Interviewer: How does the starting design, a 93-residue minibinder, sit on its target, a Hedgehog/Intein (Hint) domain-containing protein from Alphaproteobacteria?

The target is: MTNPFTNRVSSLSGPARDIAPVTPSDTADLPDAAIGLYVEAGGTVVLTTVRGQMRTVDVADFTILPVGVLRVHATGTTAAGIHAMVLA

The starting binder is: SIEEEYLVYFAVLFELLRRAFKSSKLFSEAFNKVYEEELGKDPSPENYYKAYEKLRKFFDENRGELPKRKQKSLENLLDYIRNEFEIFWELIQ

Co-folded model of the target and the binder:
């Protein structure tokens, strides 16, 4: 998995290039680190940031959460329609 | 180039907006009409912004068709996208 924040420092100035649906998982990281999440149906999101910190956030419908994310956890996450915004 | 990168990004943002506009049949039809009119052939940053303005106007005039919770959330998404246009304009100066 490539961390887009590391690559962004050296070669990229641009925003997200794609979105991919997220299947929350307690055991697997996202295929590519996200530079943001889109949440279609609001609720709680439990996530691990690219800095390795586990956070619990409440989000409204149609929220773009502009945070670097390595994993969206299944336990505790009640939001739905989560998409990773990626550079890959 | 910055313009090429932002064309891809605006396409991503409009896909998110399309999903959000599926909140009602009326909103979905409006999105599809505006998208075809402004972006159907050869999209440009200028055409993305024209599409955005038409969709924002449609939202302002028709927001009462949505539950109040969704009205506020969709307004926030539209404001987010508007801010991304402002960032783009600052970058291409």
């Amino acid at each position: 998995m490539t961390n887009p924040f590391t690559n962004r420092v050296s070669s990229l100035s641009g925003p997200a290039r794609d979105i991919a649906p997220v299947t929350p998982s307690d055991t697997a990281d996202l295929p590519d680190a996200a530079i943001g999440l889109y949440v279609e149906a609001g609720g709680t999101v439990v996530l691990t940031t690219v800095r390795g910190q586990m956070r619990t956030v409440d989000v409204a419908d149609f929220t773009i959460l502009p945070v670097g994310v390595l994993r969206v956890h299944a336990t505790g996450t009640t939001a739905a329609g989560i998409h990773a915004m990626v550079l890959a | 180039s910055i313009e090429e990168e932002y064309l891809v990004y605006f396409a991503v943002l409009f896909e998110l907006l399309r999903r959000a506009f599926k909140s009602s049949k009326l909103f979905s039809e409006a999105f599809n009409k505006v998208y075809e009119e402004e972006l159907g052939k050869d999209p440009s940053p200028e055409n993305y912004y024209k599409a955005y303005e038409k969709l924002r106007k449609f939202f302002d005039e028709n927001r009462g068709e949505l539950p109040k919770r969704k009205q506020k959330s969709l307004e926030n998404l539209l404001d987010y996208i508007r801010n991304e246009f402002e960032i783009f304009w600052e970058l291409i100066q």

Designer: Two helices make the contact. Along binder helix 1, Glu5, Tyr6, Val8, Tyr9 and Val12 follow the target from Pro15 to Asp18. Binder Leu16 nestles among target Ile19, Tyr38, Ile64 and Met85, Arg19 pairs with target Glu40, and Ala20 meets target Phe62. Helix 4 lies across target Asp61, Phe62 and Ile64. The structures and every change in binding are predictions, not measurements.

Interviewer: Each mutant is built on the best design so far, the template, and compared with it. What does Ala20→Val do?

Designer: Predicted affinity falls sharply. Valine rests against target Phe62 as alanine does, while binder Arg19 loses its packing against target Glu40. The branched side chain may be too bulky here, and valine also suits a helix less well.

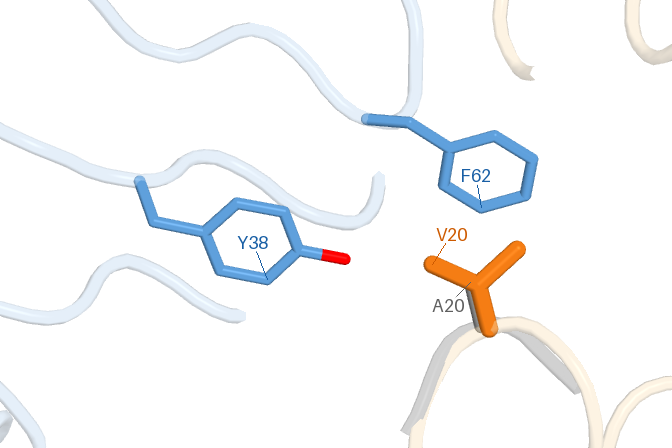
Ala20→Val beside target Tyr38 and Phe62, with the old side chain gray, the new one orange and target residues blue. Only one of the repeated predictions is pictured each time, with dashes for its possible hydrogen bonds; the description keeps to bonds found in a majority of the models.

Interviewer: And Ala20→Gly with Lys70→Leu?

Designer: Predicted affinity falls. Glycine only grazes target Tyr38 and Phe62. In helix 4, Leu70 lies against target Asp61 and Phe62 but cannot form lysine's salt bridge to Asp61. Either loss could be responsible.

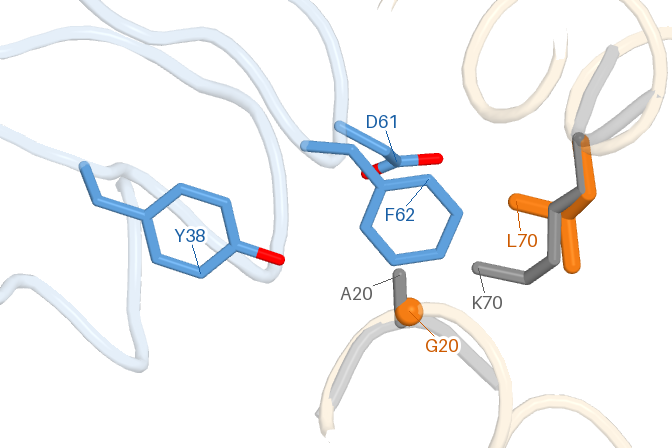
Ala20→Gly and Lys70→Leu near target Tyr38, Asp61 and Phe62, with the old binder laid onto the new pose.

Interviewer: What about Ala20→Leu?

Designer: There is a large fall in predicted affinity. The binder can no longer be placed reliably, so its contacts can't be read. Leucine is comfortable in helices, which suggests that crowding beside target Phe62 is the problem.

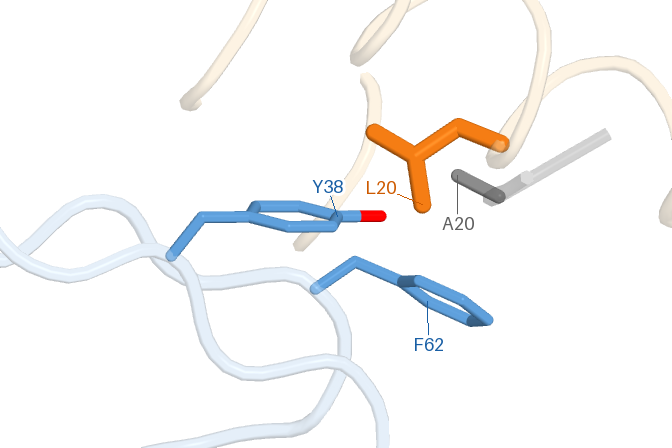
Ala20→Leu with target Tyr38 and Phe62.

Interviewer: Earlier in helix 1, how does Val12→Met fare?

Designer: Predicted affinity falls steeply. Valine contacts target Asp18, whereas methionine spreads across Ala16, Arg17 and Asp18, and binder Val8 loses its hold on target Arg17. The longer chain may disturb its neighbour's fit despite touching more residues.

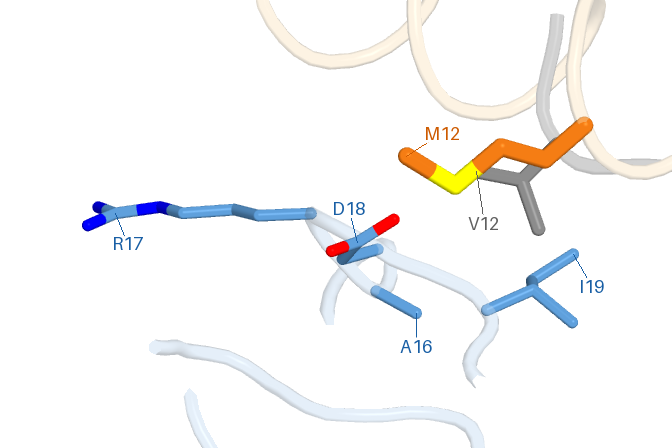
Val12→Met with target Ala16, Arg17, Asp18 and Ile19.

Interviewer: And Ser73→Tyr, in helix 4?

Designer: Predicted affinity falls a long way. Serine hydrogen-bonds to the backbone of target Asp61. Tyrosine instead leans on target Ala60, Asp61 and Phe62, and binder Arg69 loses its salt bridge to Asp61. The ring seems too large for this close, polar approach to the loop.

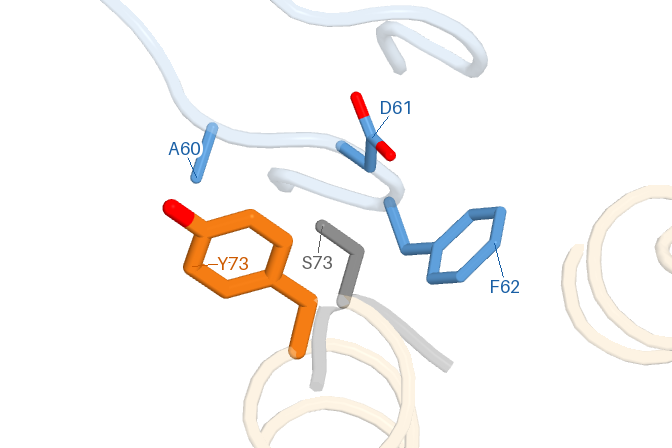
Ser73→Tyr with target Ala60, Asp61 and Phe62.

Interviewer: What does Leu7→Ala do?

Designer: Predicted affinity is about the same, so the starting design remains the template. Neither side chain at this helix 1 position makes lasting contact with the target.

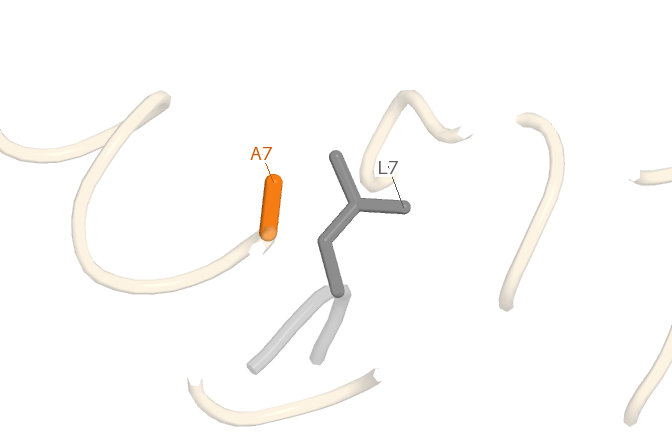
Leu7→Ala, with no target residue close enough to draw.

Interviewer: How about Ser23→Val?

Designer: Predicted affinity rises, and this mutant becomes the template. Serine, in helix 1, only brushes target Phe62, while valine settles against it, plausibly covering more of the hydrophobic ring. Binder Ser73 also gains contact with that ring, though it loses its backbone hydrogen bond to target Asp61, and binder Val12 reaches target Ala16.

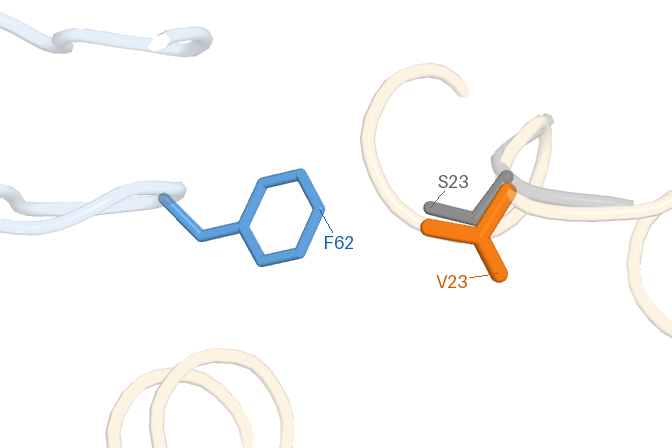
Ser23→Val beside target Phe62, with the old binder laid onto the new pose.

Interviewer: From there, what about Val23→Phe with Asn76→Gln?

Designer: Predicted affinity falls. Phe23 fails to keep valine's contact with target Phe62, and Gln76, in helix 4, loses asparagine's faint touch on target Arg8. The lost packing is a plausible cause, but the two mutations can't be separated.

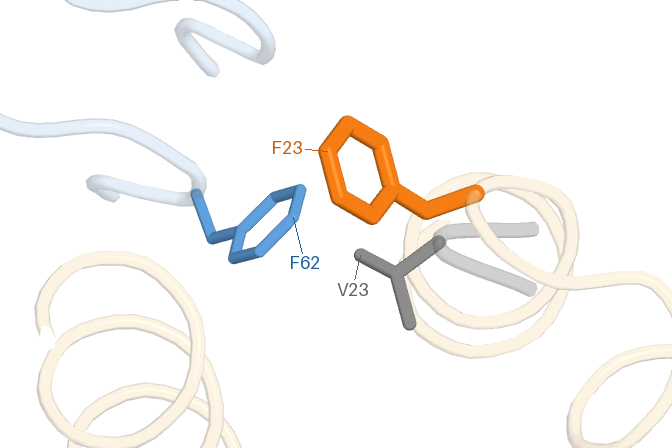
Val23→Phe beside target Phe62.

Interviewer: And Leu74→Ile, in helix 4?

Designer: Predicted affinity falls sharply. Isoleucine still meets target Phe62, but binder Leu77 comes off that ring and binder Arg19 off target His83. Branching nearer the backbone may upset the surrounding fit, even though hydrogen bonds appear elsewhere.

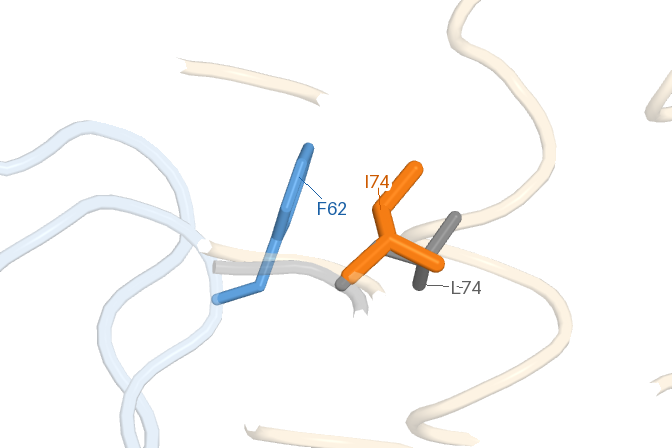
Leu74→Ile beside target Phe62.

Interviewer: What happens with Tyr6→Phe?

Designer: It brings a fall in predicted affinity. Tyrosine lies on target Pro15, whereas phenylalanine finds no stable contact, and the binder shifts. Only a hydroxyl is removed, so it may help position the ring, though the contacts don't show how.

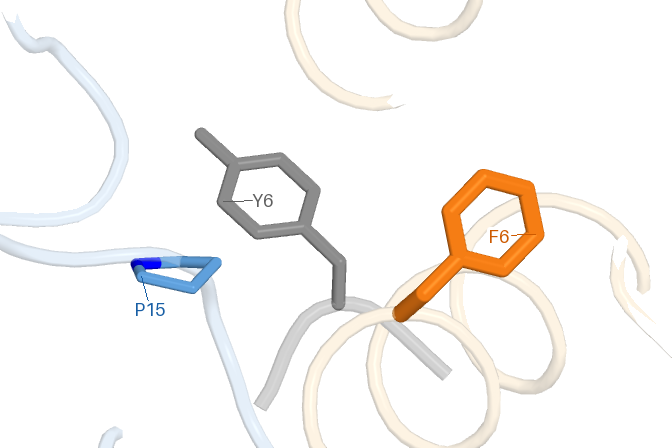
Tyr6→Phe beside target Pro15.

Interviewer: And Tyr6→Asn with Asn76→His?

Designer: Here predicted affinity falls heavily. Neither new residue holds a contact with the target. Aromatic rings stack well on proline, so taking the ring away from target Pro15 probably hurts, but His76 may contribute too.

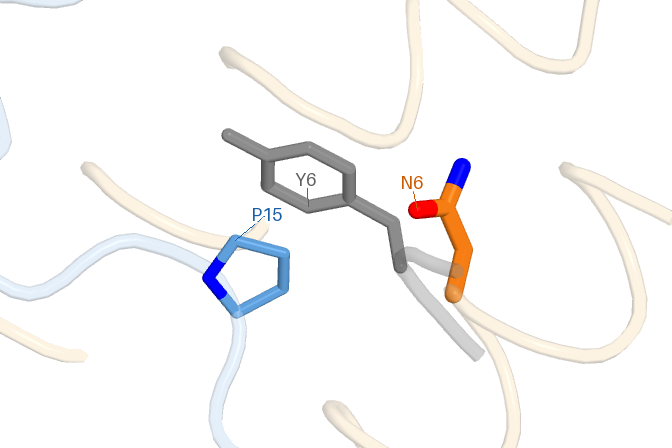
Tyr6→Asn beside target Pro15.

Interviewer: What about Ala20→Tyr with Lys72→Arg?

Designer: Predicted affinity falls far below the template's, and the binder's placement becomes uncertain. Lys72, in helix 4, has no regular target partner to lose. Crowding at position 20 would fit the valine and leucine mutants, although this pair doesn't isolate it.

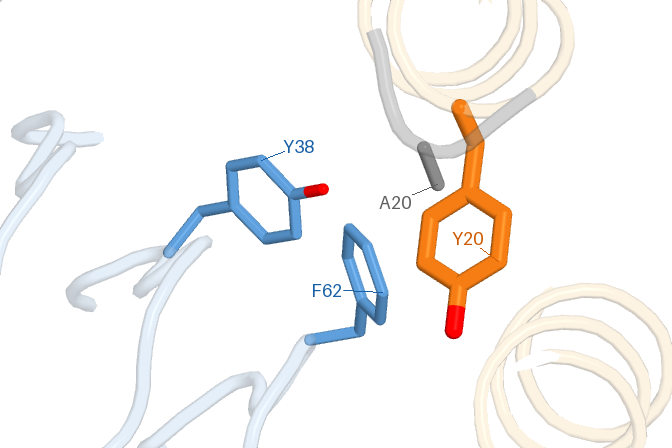
Ala20→Tyr with target Tyr38 and Phe62.

Interviewer: How does Arg19→Leu fare?

Designer: Predicted affinity hardly moves, and the template keeps arginine. Leucine gives up the salt bridge to target Glu40 but stays against target His83 and reaches Tyr38. New hydrophobic contact may offset the lost charge pair and some packing lost elsewhere.

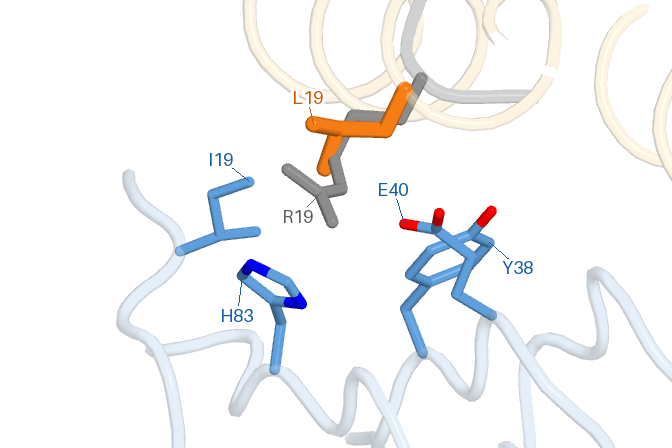
Arg19→Leu with target Ile19, Tyr38, Glu40 and His83.

Interviewer: And Lys70→Arg?

Designer: Predicted affinity holds level, so lysine stays. Both residues form a salt bridge with target Asp61 and rest on target Phe62. Either long, positively charged side chain appears to serve.

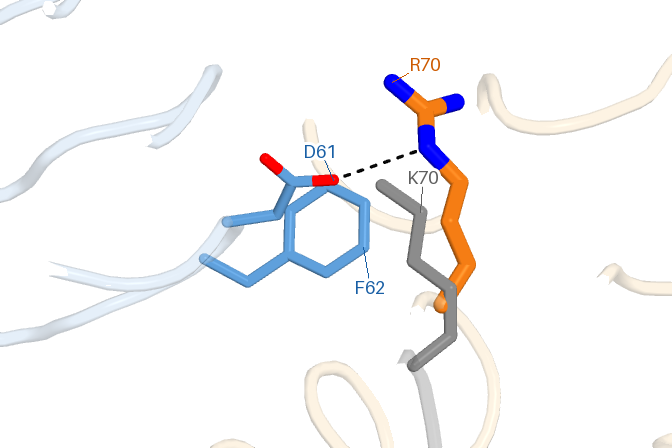
Lys70→Arg with target Asp61 and Phe62.

Interviewer: What does Leu16→Glu do?

Designer: Predicted affinity falls steeply, leaving no dependable bound arrangement. Leucine occupies the hydrophobic patch of target Ile19, Tyr38, Ile64 and Met85. Burying a carboxylate there would strip away its water without supplying an opposite charge, which is the likely cost.

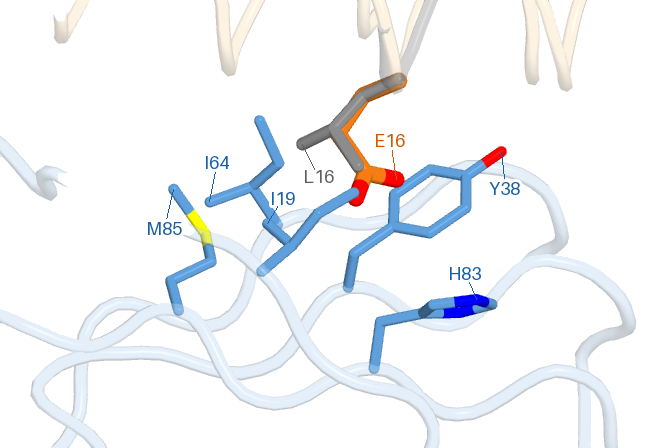
Leu16→Glu, laid onto the earlier design's pose, with target Ile19, Tyr38, Ile64 and Met85.

Interviewer: And Tyr9→Phe with Leu16→Phe?

Designer: Predicted affinity falls. Phe9 keeps target Pro15 and Ala16 and adds Met85, while Phe16 has the same partners as leucine. The binder shifts, however, and its Val12 trades target Ala16 and Arg17 for Ile19. Extra bulk at 16 might displace helix 1, but either mutation could be responsible.

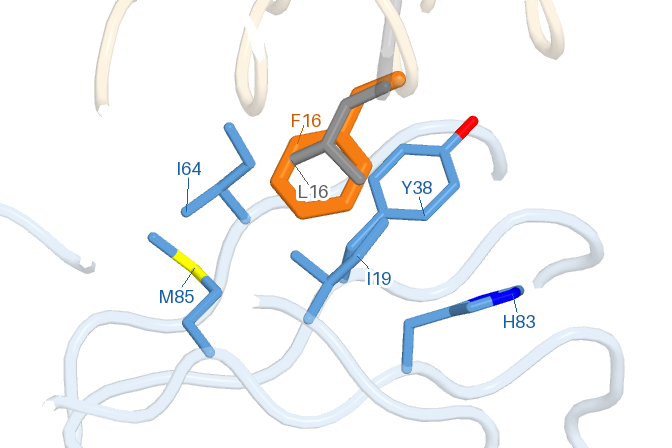
Leu16→Phe with target Ile19, Tyr38, Ile64 and Met85.

Interviewer: What about Leu16→Ile with Leu39→Val?

Designer: Predicted affinity rises, and both mutations join Val23 in the template. Ile16 covers the same hydrophobic patch, while position 39, in helix 2, has no consistent target contact before or after. As the binder shifts, Val12 gains target Ile19, Arg19 hydrogen-bonds to target His83, and Ser73 leaves target Phe62. Helix 1 may be seated better, but neither mutation can take the credit alone.

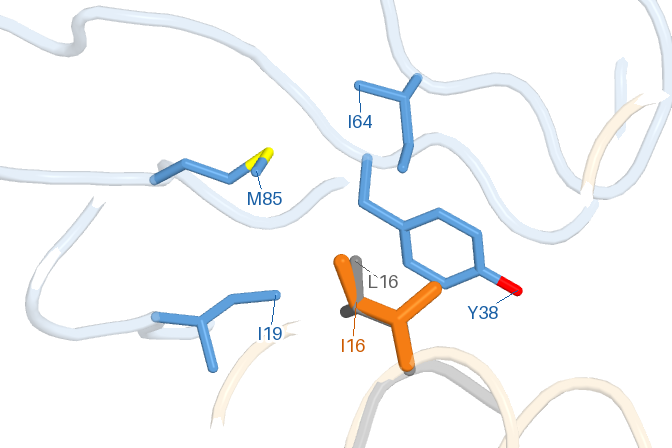
Leu16→Ile with target Ile19, Tyr38, Ile64 and Met85.

Interviewer: How about Arg69→Tyr, in helix 4?

Designer: Predicted affinity is essentially unchanged, and arginine stays. Its salt bridge to target Asp61 gives way to a glancing touch from tyrosine. Binder Lys70 still pairs with that aspartate, which may make a second bridge dispensable.

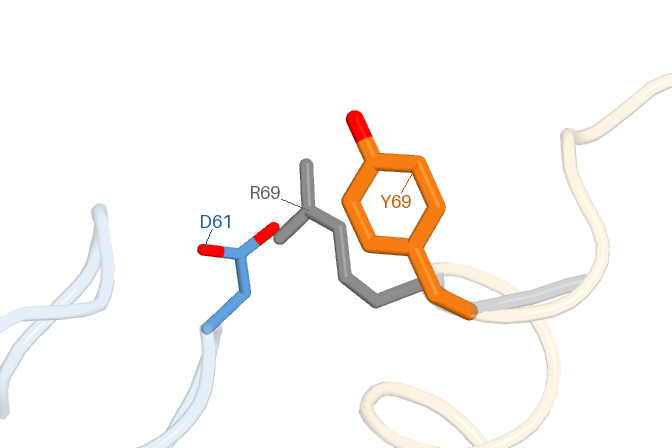
Arg69→Tyr beside target Asp61.

Interviewer: And Leu91→Glu?

Designer: Predicted affinity stays about where it is, so the mutation isn't carried forward. Near the end of helix 4, glutamate lies against target Arg8, which leucine only skims. No salt bridge appears despite the opposite charges.

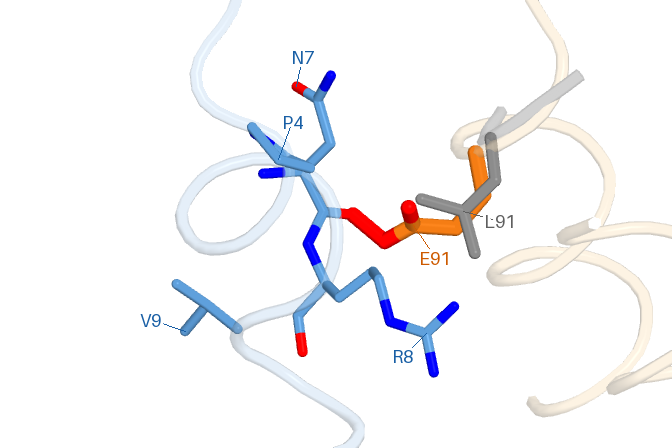
Leu91→Glu with target Pro4, Asn7, Arg8 and Val9.

Interviewer: Which design is best overall?

Designer: The one carrying Leu16→Ile, Ser23→Val and Leu39→Val. Its predicted affinity is far above the starting design's, and its interface is modelled with confidence.

Its sequence is: SIEEEYLVYFAVLFEILRRAFKVSKLFSEAFNKVYEEEVGKDPSPENYYKAYEKLRKFFDENRGELPKRKQKSLENLLDYIRNEFEIFWELIQ

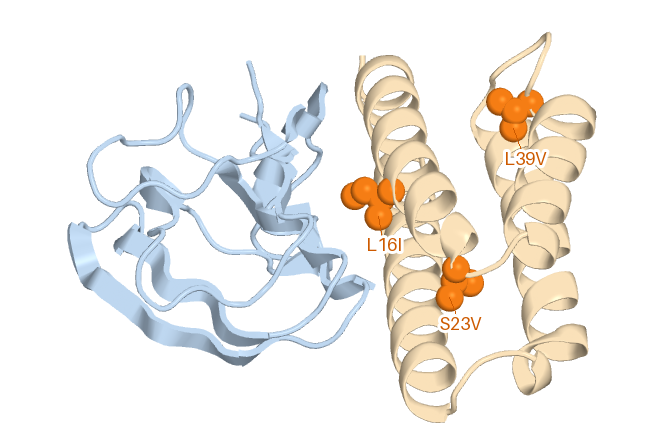
The whole final complex, with the target pale blue, the binder pale orange and side chains that differ from the start as orange spheres.

Interviewer: So what does this target want from a binder?

Designer: The predictions favor closely fitted hydrophobic side chains on two neighbouring surfaces. The patch of target Ile19, Tyr38, Ile64 and Met85 suits an aliphatic residue at binder position 16, with isoleucine doing best when accompanied by Val39. Target Phe62 suits a surround of binder Ala20, Val23 and Leu74, with Leu77 also in contact. Shape matters there, since even exchanging Leu74 for its isomer is costly.

Along the target stretch from Pro15 to Ile19, they favor tyrosine at binder position 6 and compact valine at 12. At target Asp61, they favor small, polar Ser73 and accept lysine or arginine at 70, while the salt bridges from binder Arg19 and Arg69 each look replaceable.

The changes to avoid, by these predictions, are anything larger than alanine at 20, a negative charge at 16, a long chain at 12 and a large ring at 73. Glycine at 20 and phenylalanine at 16 or 23 also look unfavorable, though each appears only alongside another mutation.